Client: What is the target, and where is the site?

Consultant: It is a tail completion protein. The site spans several strands, neighbouring loops and the end of a helix.

Client: The target sequence is MYIDAMAEACNLFDAEWSLTPIVYPNAPMPTIPSTGQYAGHYIRVYGGSTTVESELSTEKRKLDQGIITIDIHCPDGGAYITSGELAMEAAKIIDARYYDGVQFGTAAINRNAGYWPDGTNVTRIEVDYVCDYSY

The starting minibinder is RRYADLSEEERDDVIERTILALLLVRMARRRSGRRARGARGFTEDTLRKMIERLAEDGPEAKDRFRALFRRYLN

Modelled complex:
């Protein structure tokens, strides 16, 4: 069965992330709350490129490898500690995690990823993954 | 699904996938010298973290890892 690591990363965050809205690939922008502890904040989950690696076993197996990116979007003027807190919580969900056929690696957090076109600043998490399936 | 939700057979499959991930990282490093960037997030330390996370739900994971890992050594 084919395993879509990007889909599984999205499913994992959909199941376990509740602190802010999530922006998924090819989905419309959700409503971003203007009040509350994380007002104006959201995360974006994207990436997922496939690198095929063959044949360590006697069965027909495909090894997909790639990177999932989670961007923590902070509104202009938002507290620096708040974006750090959100990045740590997002990393906890996925760091070295096994989920639904996908093995994620070490989550790397970059506090200096710059600004998104909507004017928010970004703290970026990158996570390598490996998934193994029969075809 | 989480490791703790898996059957005994499924847990062994997860551990075997962990071993395969490690072997692939090693093979990629040997072949390229300056290996492609996509493998950098799977180091020996990462493998240790992966096993520790599995062991939080199933303490036998470390022993199963040792048993299965021997199959992939020459």
């Amino acid at each position: 069965m084919y395993i879509d690591a990007m889909a599984e990363a999205c499913n994992l965050f959909d199941a376990e992330w509740s602190l802010t809205p999530i922006v998924y690939p090819n989905a419309p922008m959700p409503t971003i709350p203007s009040t509350g502890q994380y007002a104006g904040h959201y995360i974006r989950v994207y990436g997922g490129s496939t690198t095929v690696e063959s044949e360590l076993s006697t069965e027909k197996r495909k090894l997909d490898q790639g990177i999932i990116t989670i961007d923590i979007h902070c509104p202009d003027g938002g507290a620096y500690i708040t974006s750090g807190e959100l990045a740590m919580e997002a990393a906890k969900i996925i760091d070295a995690r096994y989920y639904d056929g996908v093995q994620f690696g070490t989550a790397a957090i970059n506090r200096n990823a710059g600004y998104w076109p909507d004017g928010t600043n970004v703290t970026r998490i990158e996570v390598d993954y490996v998934c193994d399936y029969s075809y | 699904r989480r490791y703790a939700d898996l059957s005994e057979e499924e847990r062994d499959d997860v551990i075997e996938r962990t071993i395969l991930a490690l072997l692939l990282v090693r093979m990629a490093r040997r072949r390229s010298g300056r290996r492609a960037r996509g493998a950098r997030g799977f180091t020996e330390d990462t493998l240790r973290k992966m096993i520790e996370r599995l062991a939080e739900d199933g303490p036998e994971a470390k022993d199963r890892f040792r048993a299965l890992f021997r199959r992939y050594l020459n």

Consultant: All structures and outcomes here are computed predictions, not measurements. Each design is compared with the reference, the best so far. Changed residues are the binder's, and their partners are the target's.

Client: Take glutamine in place of Arg1, which grazes Tyr98, Tyr99 and Asp100, and arginine in place of Leu20, which grazes Asp132. What is the impact?

Consultant: Predicted binding strength is about the same, so the reference stays. Gln1 hydrogen-bonds to Asp100 through its backbone. Arg20 forms a salt bridge with Asp132 but approaches the target's Arg61, so attraction and repulsion may cancel.

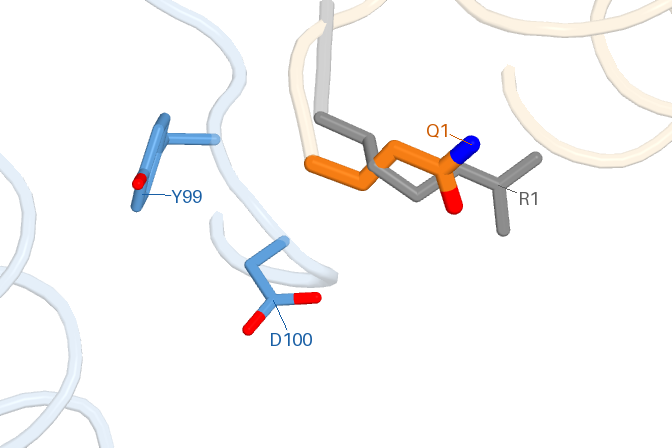
Glutamine in place of Arg1 near Tyr99 and Asp100, with the old side chain gray, the new orange and target residues blue. Throughout, dashed lines are the polar contacts of just the one model drawn; the text follows the consensus of the predictions, so the two can differ.

Client: What happens with serine in place of Met50, which rests on Ala96 and Gln103 from the second helix?

Consultant: Predicted binding stays about level, and methionine remains. Serine hydrogen-bonds to Gln103 and the Ala96 backbone, perhaps compensating for lost packing.

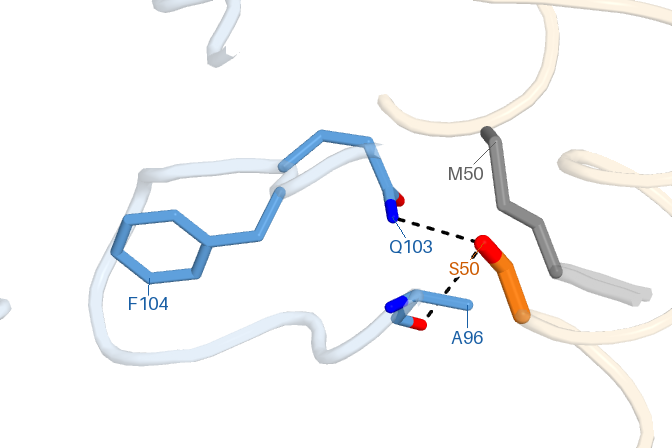
Serine in place of Met50, with Ala96, Gln103 and Phe104.

Client: Loop residue Arg40 brushes Asp128. Does asparagine in place of Arg40, with histidine in place of Met50, enhance binding?

Consultant: No, it reduces predicted binding. No reliable pose emerges, and neither change can be singled out.

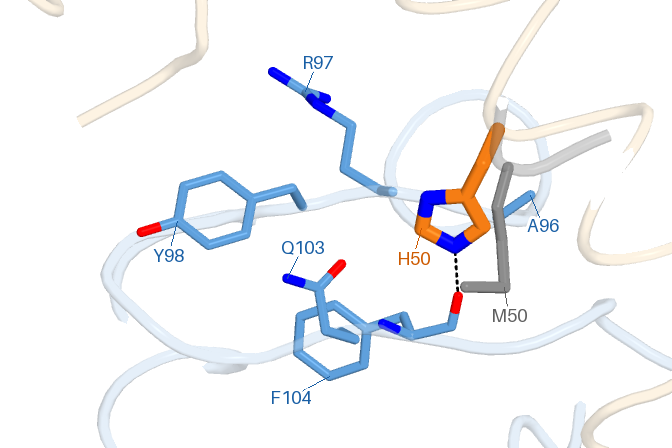
Histidine in place of Met50, near Ala96, Gln103 and Phe104.

Client: Loop residue Ala39 skims Gln65 and Asp128. Does proline in place of Ala39 bind less well?

Consultant: No, it is predicted to bind better, and becomes the reference. Proline makes no consistent contact, so the interface offers no explanation. Its ring restricts the backbone and may steady the loop.

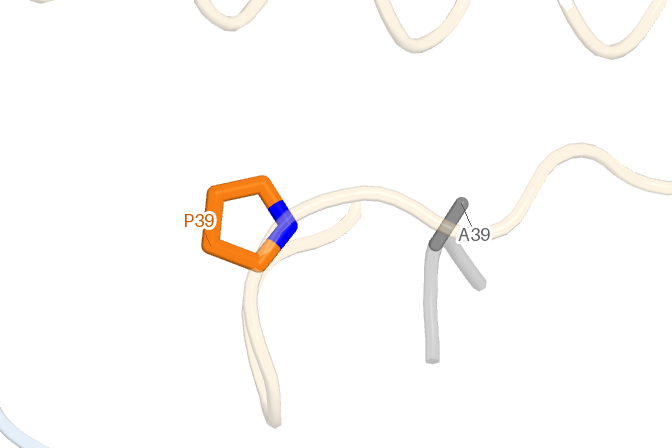
Proline in place of Ala39, with the old binder laid onto the new pose and no target residue close enough to draw.

Client: Arg2 pairs with the target's Glu16 and leans on Tyr99. Arg53 hydrogen-bonds to the Lys92 and Asp95 backbones and lies against Ala96 and Arg97. What is the impact of glutamate in place of Arg2 and alanine in place of Arg53?

Consultant: Predicted binding strength decreases, with no trustworthy pose. Both arginines sit near the like-charged Arg97, but relieving that repulsion may not repay losing their contacts.

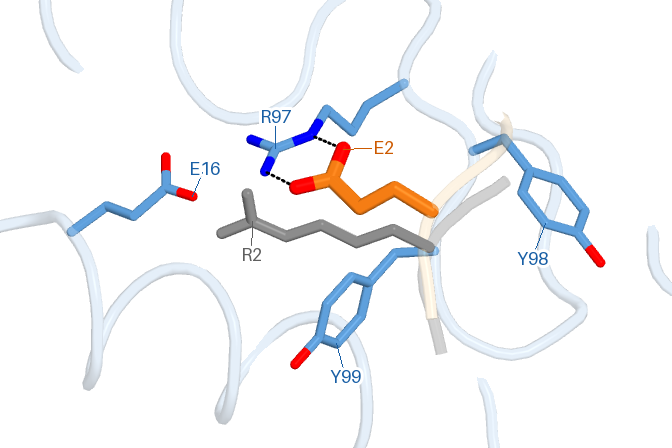
Glutamate in place of Arg2, near Glu16, Arg97 and Tyr99.

Client: Arg17, in the first helix, forms a salt bridge with Asp132 near Arg61. What happens with histidine in place of Arg17 and threonine in place of Met50?

Consultant: Predicted binding deteriorates, and the pose is uncertain. Histidine, shorter and mostly neutral, would struggle to keep that bridge, though threonine may also contribute.

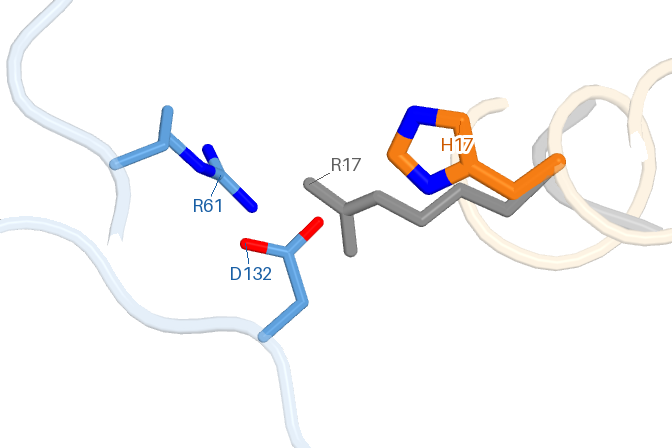
Histidine in place of Arg17, laid onto the earlier pose, with Arg61 and Asp132.

Client: Tyr3, in the opening loop, only brushes Tyr98. Does glutamine in place of Tyr3, with phenylalanine in place of Met50, enhance binding?

Consultant: No, predicted binding falls sharply, without a dependable pose. A rigid ring might crowd Ala96 and Gln103, but losing tyrosine could matter as much.

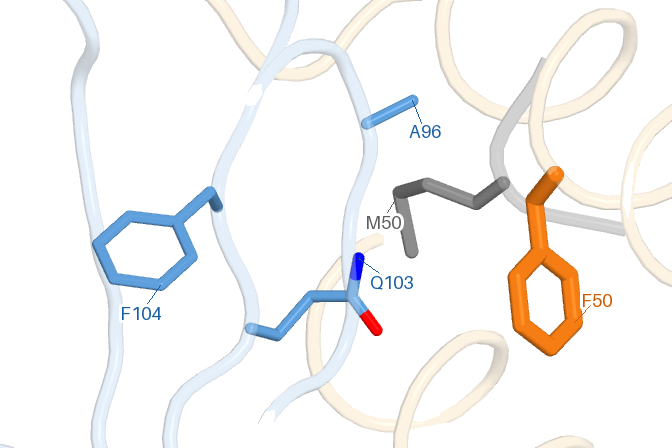
Phenylalanine in place of Met50, with Ala96, Gln103 and Phe104.

Client: The binder's last residue has no consistent target contact. Does glutamine in place of Asn74 bind less well?

Consultant: Yes, less well in the prediction. Glutamine finds no partner either. Elsewhere the binder's Leu6 leaves Tyr98, while its Ala21 meets Val130 and its Arg53 hydrogen-bonds to the Ile93 backbone. These shifts give no clear explanation.

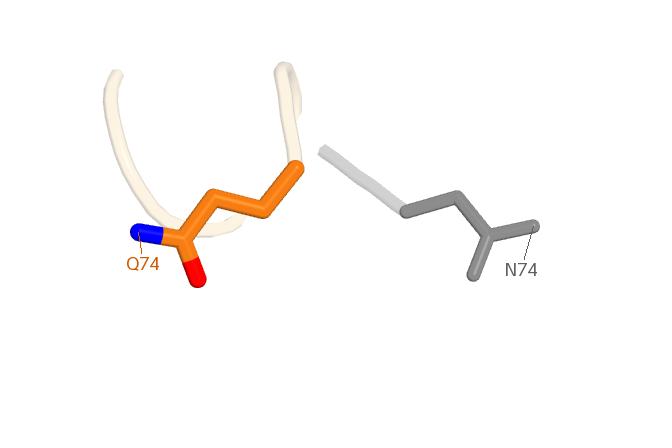
Glutamine in place of Asn74, with the old binder laid onto the new pose and no target residue close enough to draw.

Client: What is the impact of alanine in place of Leu24 and glutamate in place of Asp57, helical positions without lasting contacts in the reference?

Consultant: Predicted binding strength increases, making this the reference. Glu57 forms a salt bridge with Arg97, plausibly thanks to its longer reach, and the binder's Phe42 settles against Gln103. Ala24 makes no consistent contact, though its contribution cannot be separated.

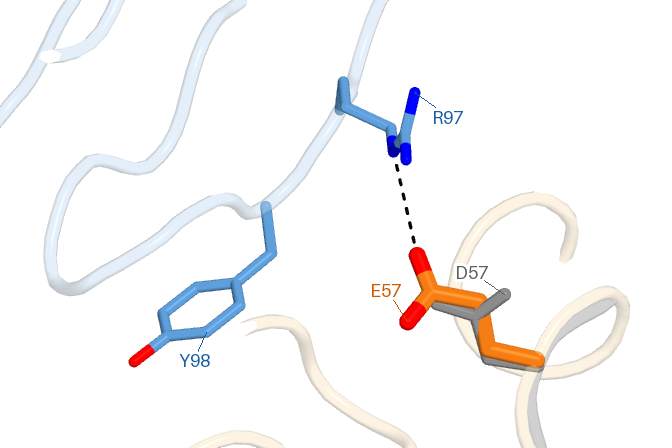
Glutamate in place of Asp57, with Arg97 and Tyr98.

Client: What happens with tryptophan in place of Tyr3, still just grazing Tyr98?

Consultant: Predicted binding deteriorates greatly, leaving no reliable pose. So light a contact hardly explains that; tyrosine may support the binder's own shape.

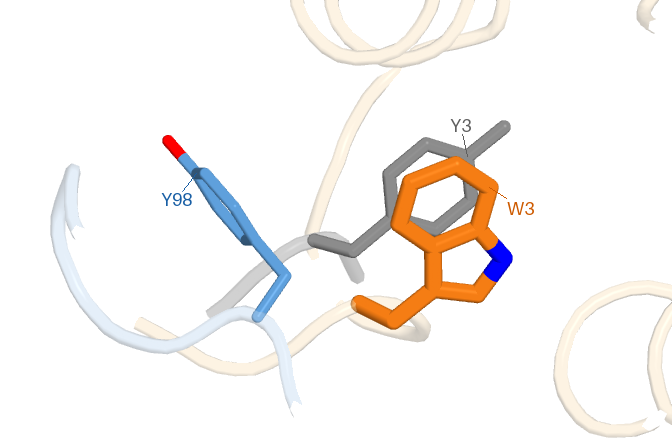
Tryptophan in place of Tyr3, beside Tyr98.

Client: Arg40 skims Gln65, Ile67 and Asp128, and Arg53 still holds the Lys92 and Asp95 backbones. Does asparagine in place of Arg40, with methionine in place of Arg53, enhance binding?

Consultant: No, predicted binding drops steeply, and the pose is unresolved. Methionine's side chain cannot donate those hydrogen bonds, a plausible cost, although asparagine may share the blame.

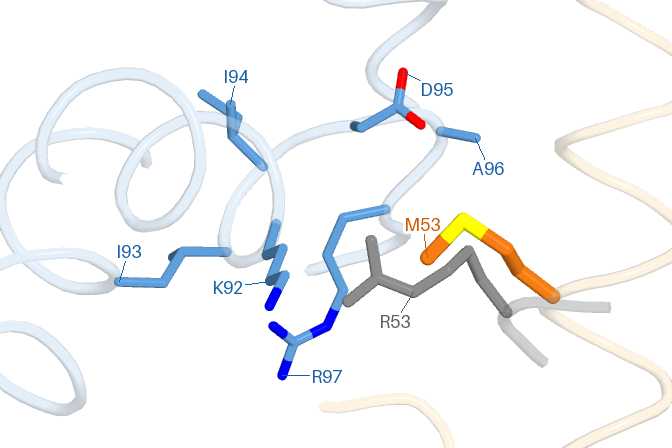
Methionine in place of Arg53, laid onto the earlier pose, near Lys92, Asp95 and Arg97.

Client: Arg1 now hydrogen-bonds to Asp100 through its backbone, and Leu6 rests on Tyr98. Does asparagine in place of Arg1, with isoleucine in place of Leu6, bind less well?

Consultant: Yes, far less well in the prediction, with no convincing pose. Position 1 tolerated glutamine earlier, so isoleucine's different branching is suspect, but neither change is isolated.

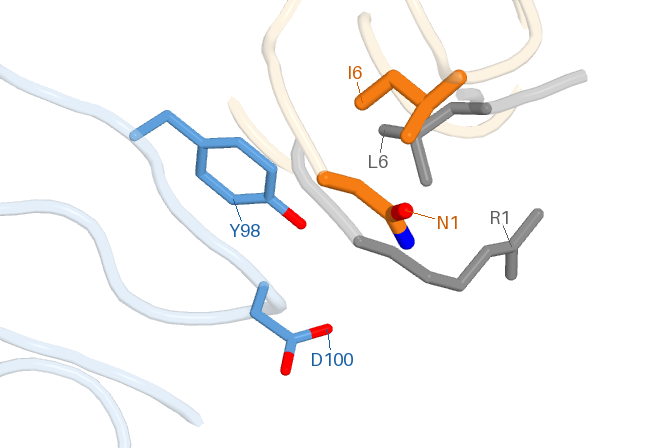
Asparagine in place of Arg1 and isoleucine in place of Leu6, with Tyr98 and Asp100.

Client: Ala21 has no stable contact now, while Lys49 pairs with Asp95 and touches Ala96. What is the impact of leucine in place of Ala21 and arginine in place of Lys49?

Consultant: Predicted binding strength increases greatly, and this becomes the reference. Leu21 reaches Leu56, Leu63 and Val130, probably burying a hydrophobic patch. Arg49 keeps the Asp95 salt bridge and adds a hydrogen bond to Thr106. Elsewhere the binder's Asp13 pairs with Arg61, though near the like-charged Asp132, and its Phe42 leaves Gln103. Either change could drive the gain.

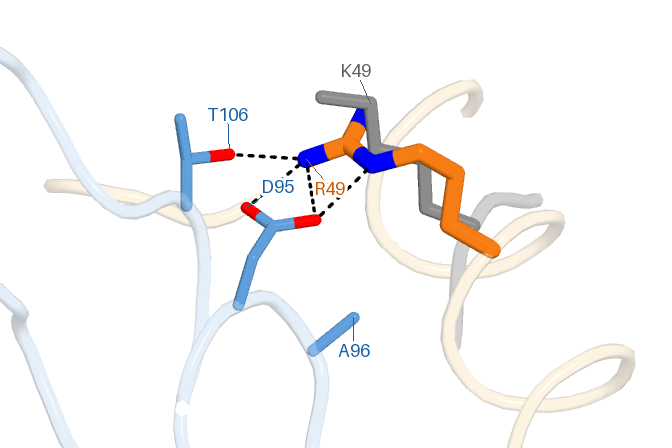
Arginine in place of Lys49, with Asp95, Ala96 and Thr106.

Client: What happens with tryptophan in place of Arg53 alone, where arginine bonds to the Lys92 and Asp95 backbones?

Consultant: Predicted binding deteriorates sharply. Tryptophan keeps the Asp95 bond and packing on Ala96 and Arg97, but loses Lys92, while the binder's Arg17 and Leu20 stop packing on Arg61. Arginine's ability to bridge backbone oxygens seems to matter more than bulk.

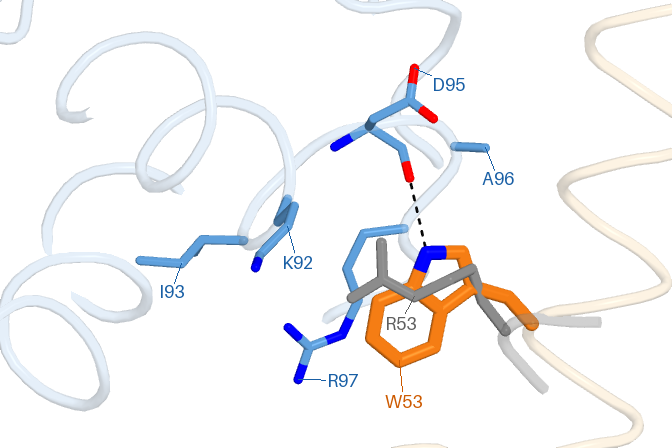
Tryptophan in place of Arg53, near Lys92, Asp95 and Arg97.

Client: Thr46, in the second helix, nestles against Gly105 and Thr106 and hydrogen-bonds to the latter. Does aspartate in place of Thr46 enhance binding?

Consultant: No, it greatly reduces predicted binding. The hydrogen bond survives, but the packing goes. The binder's Gly41 also loses its backbone bond to Thr106, and its Phe42 leaves Phe104. A charge probably suits this snug spot poorly.

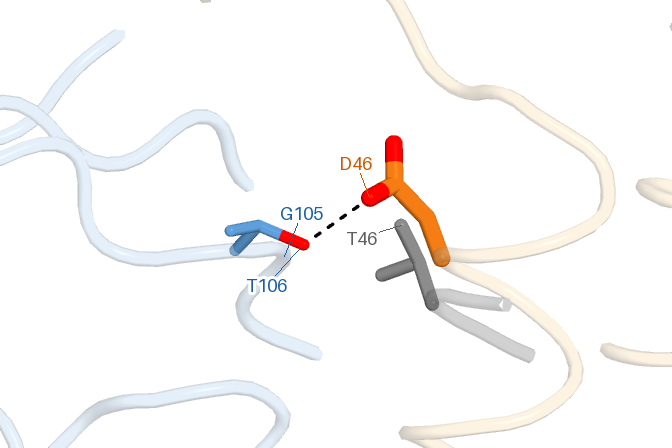
Aspartate in place of Thr46, with Gly105 and Thr106.

Client: Arg40 now pairs with Asp128 and hydrogen-bonds to Gln65 through its backbone. Does glutamine in place of Arg40, with tryptophan in place of Arg53, bind less well?

Consultant: Yes, much less well by prediction, with no settled pose. Glutamine cannot form that salt bridge, but tryptophan alone is already costly, so glutamine's share is unknown.

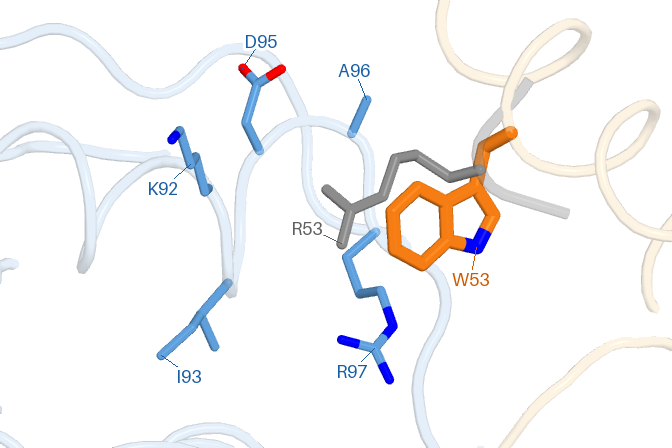
Tryptophan in place of Arg53 in the paired design, near Lys92, Asp95 and Arg97.

Client: What is the impact of tyrosine in place of Glu57, the salt-bridge partner of Arg97?

Consultant: Predicted binding strength decreases greatly. Tyrosine only grazes Arg97, the binder's Arg17 and Leu20 stop packing on Arg61, and Arg17 loses a hydrogen bond to the Gly101 backbone. Glutamate's charge and reach together appear important.

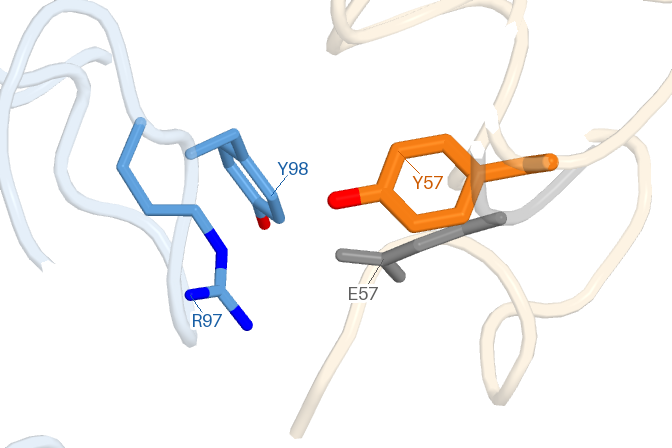
Tyrosine in place of Glu57, with Arg97 and Tyr98.

Client: Which design is best overall?

Consultant: The one carrying Leu21, Ala24, Pro39, Arg49 and Glu57. It is predicted to bind far better than the start, with a confidently modelled interface. Its sequence is RRYADLSEEERDDVIERTILLLLAVRMARRRSGRRARGPRGFTEDTLRRMIERLAEEGPEAKDRFRALFRRYLN

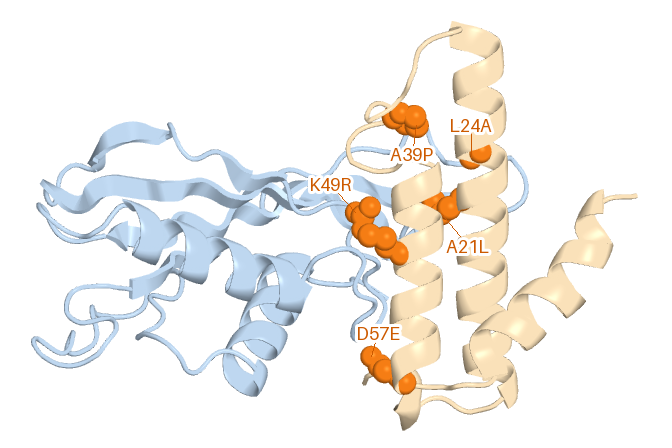
The final complex, target pale blue and binder pale orange, with side chains that differ from the start as orange spheres.

Client: What does this target want from a binder?

Consultant: The predictions favor hydrophobic packing bordered by well-placed charges. The binder's Leu21 and Phe42 cover the patch around the target's Leu56 and Val130, while its Leu6, Val14 and Leu54 meet Tyr98. Proline is favored at binder position 39, and threonine at 46, against Gly105 and Thr106.

In the best model, binder arginines at 17, 40 and 49 pair with Asp132, Asp128 and Asp95. Position 53 favors arginine for the target's backbone, and 57 glutamate for Arg97. Position 50 accepts methionine or serine.

The predictions disfavor aspartate at 46, tryptophan at 53, tyrosine at 57 and replacing Tyr3, despite its light contact.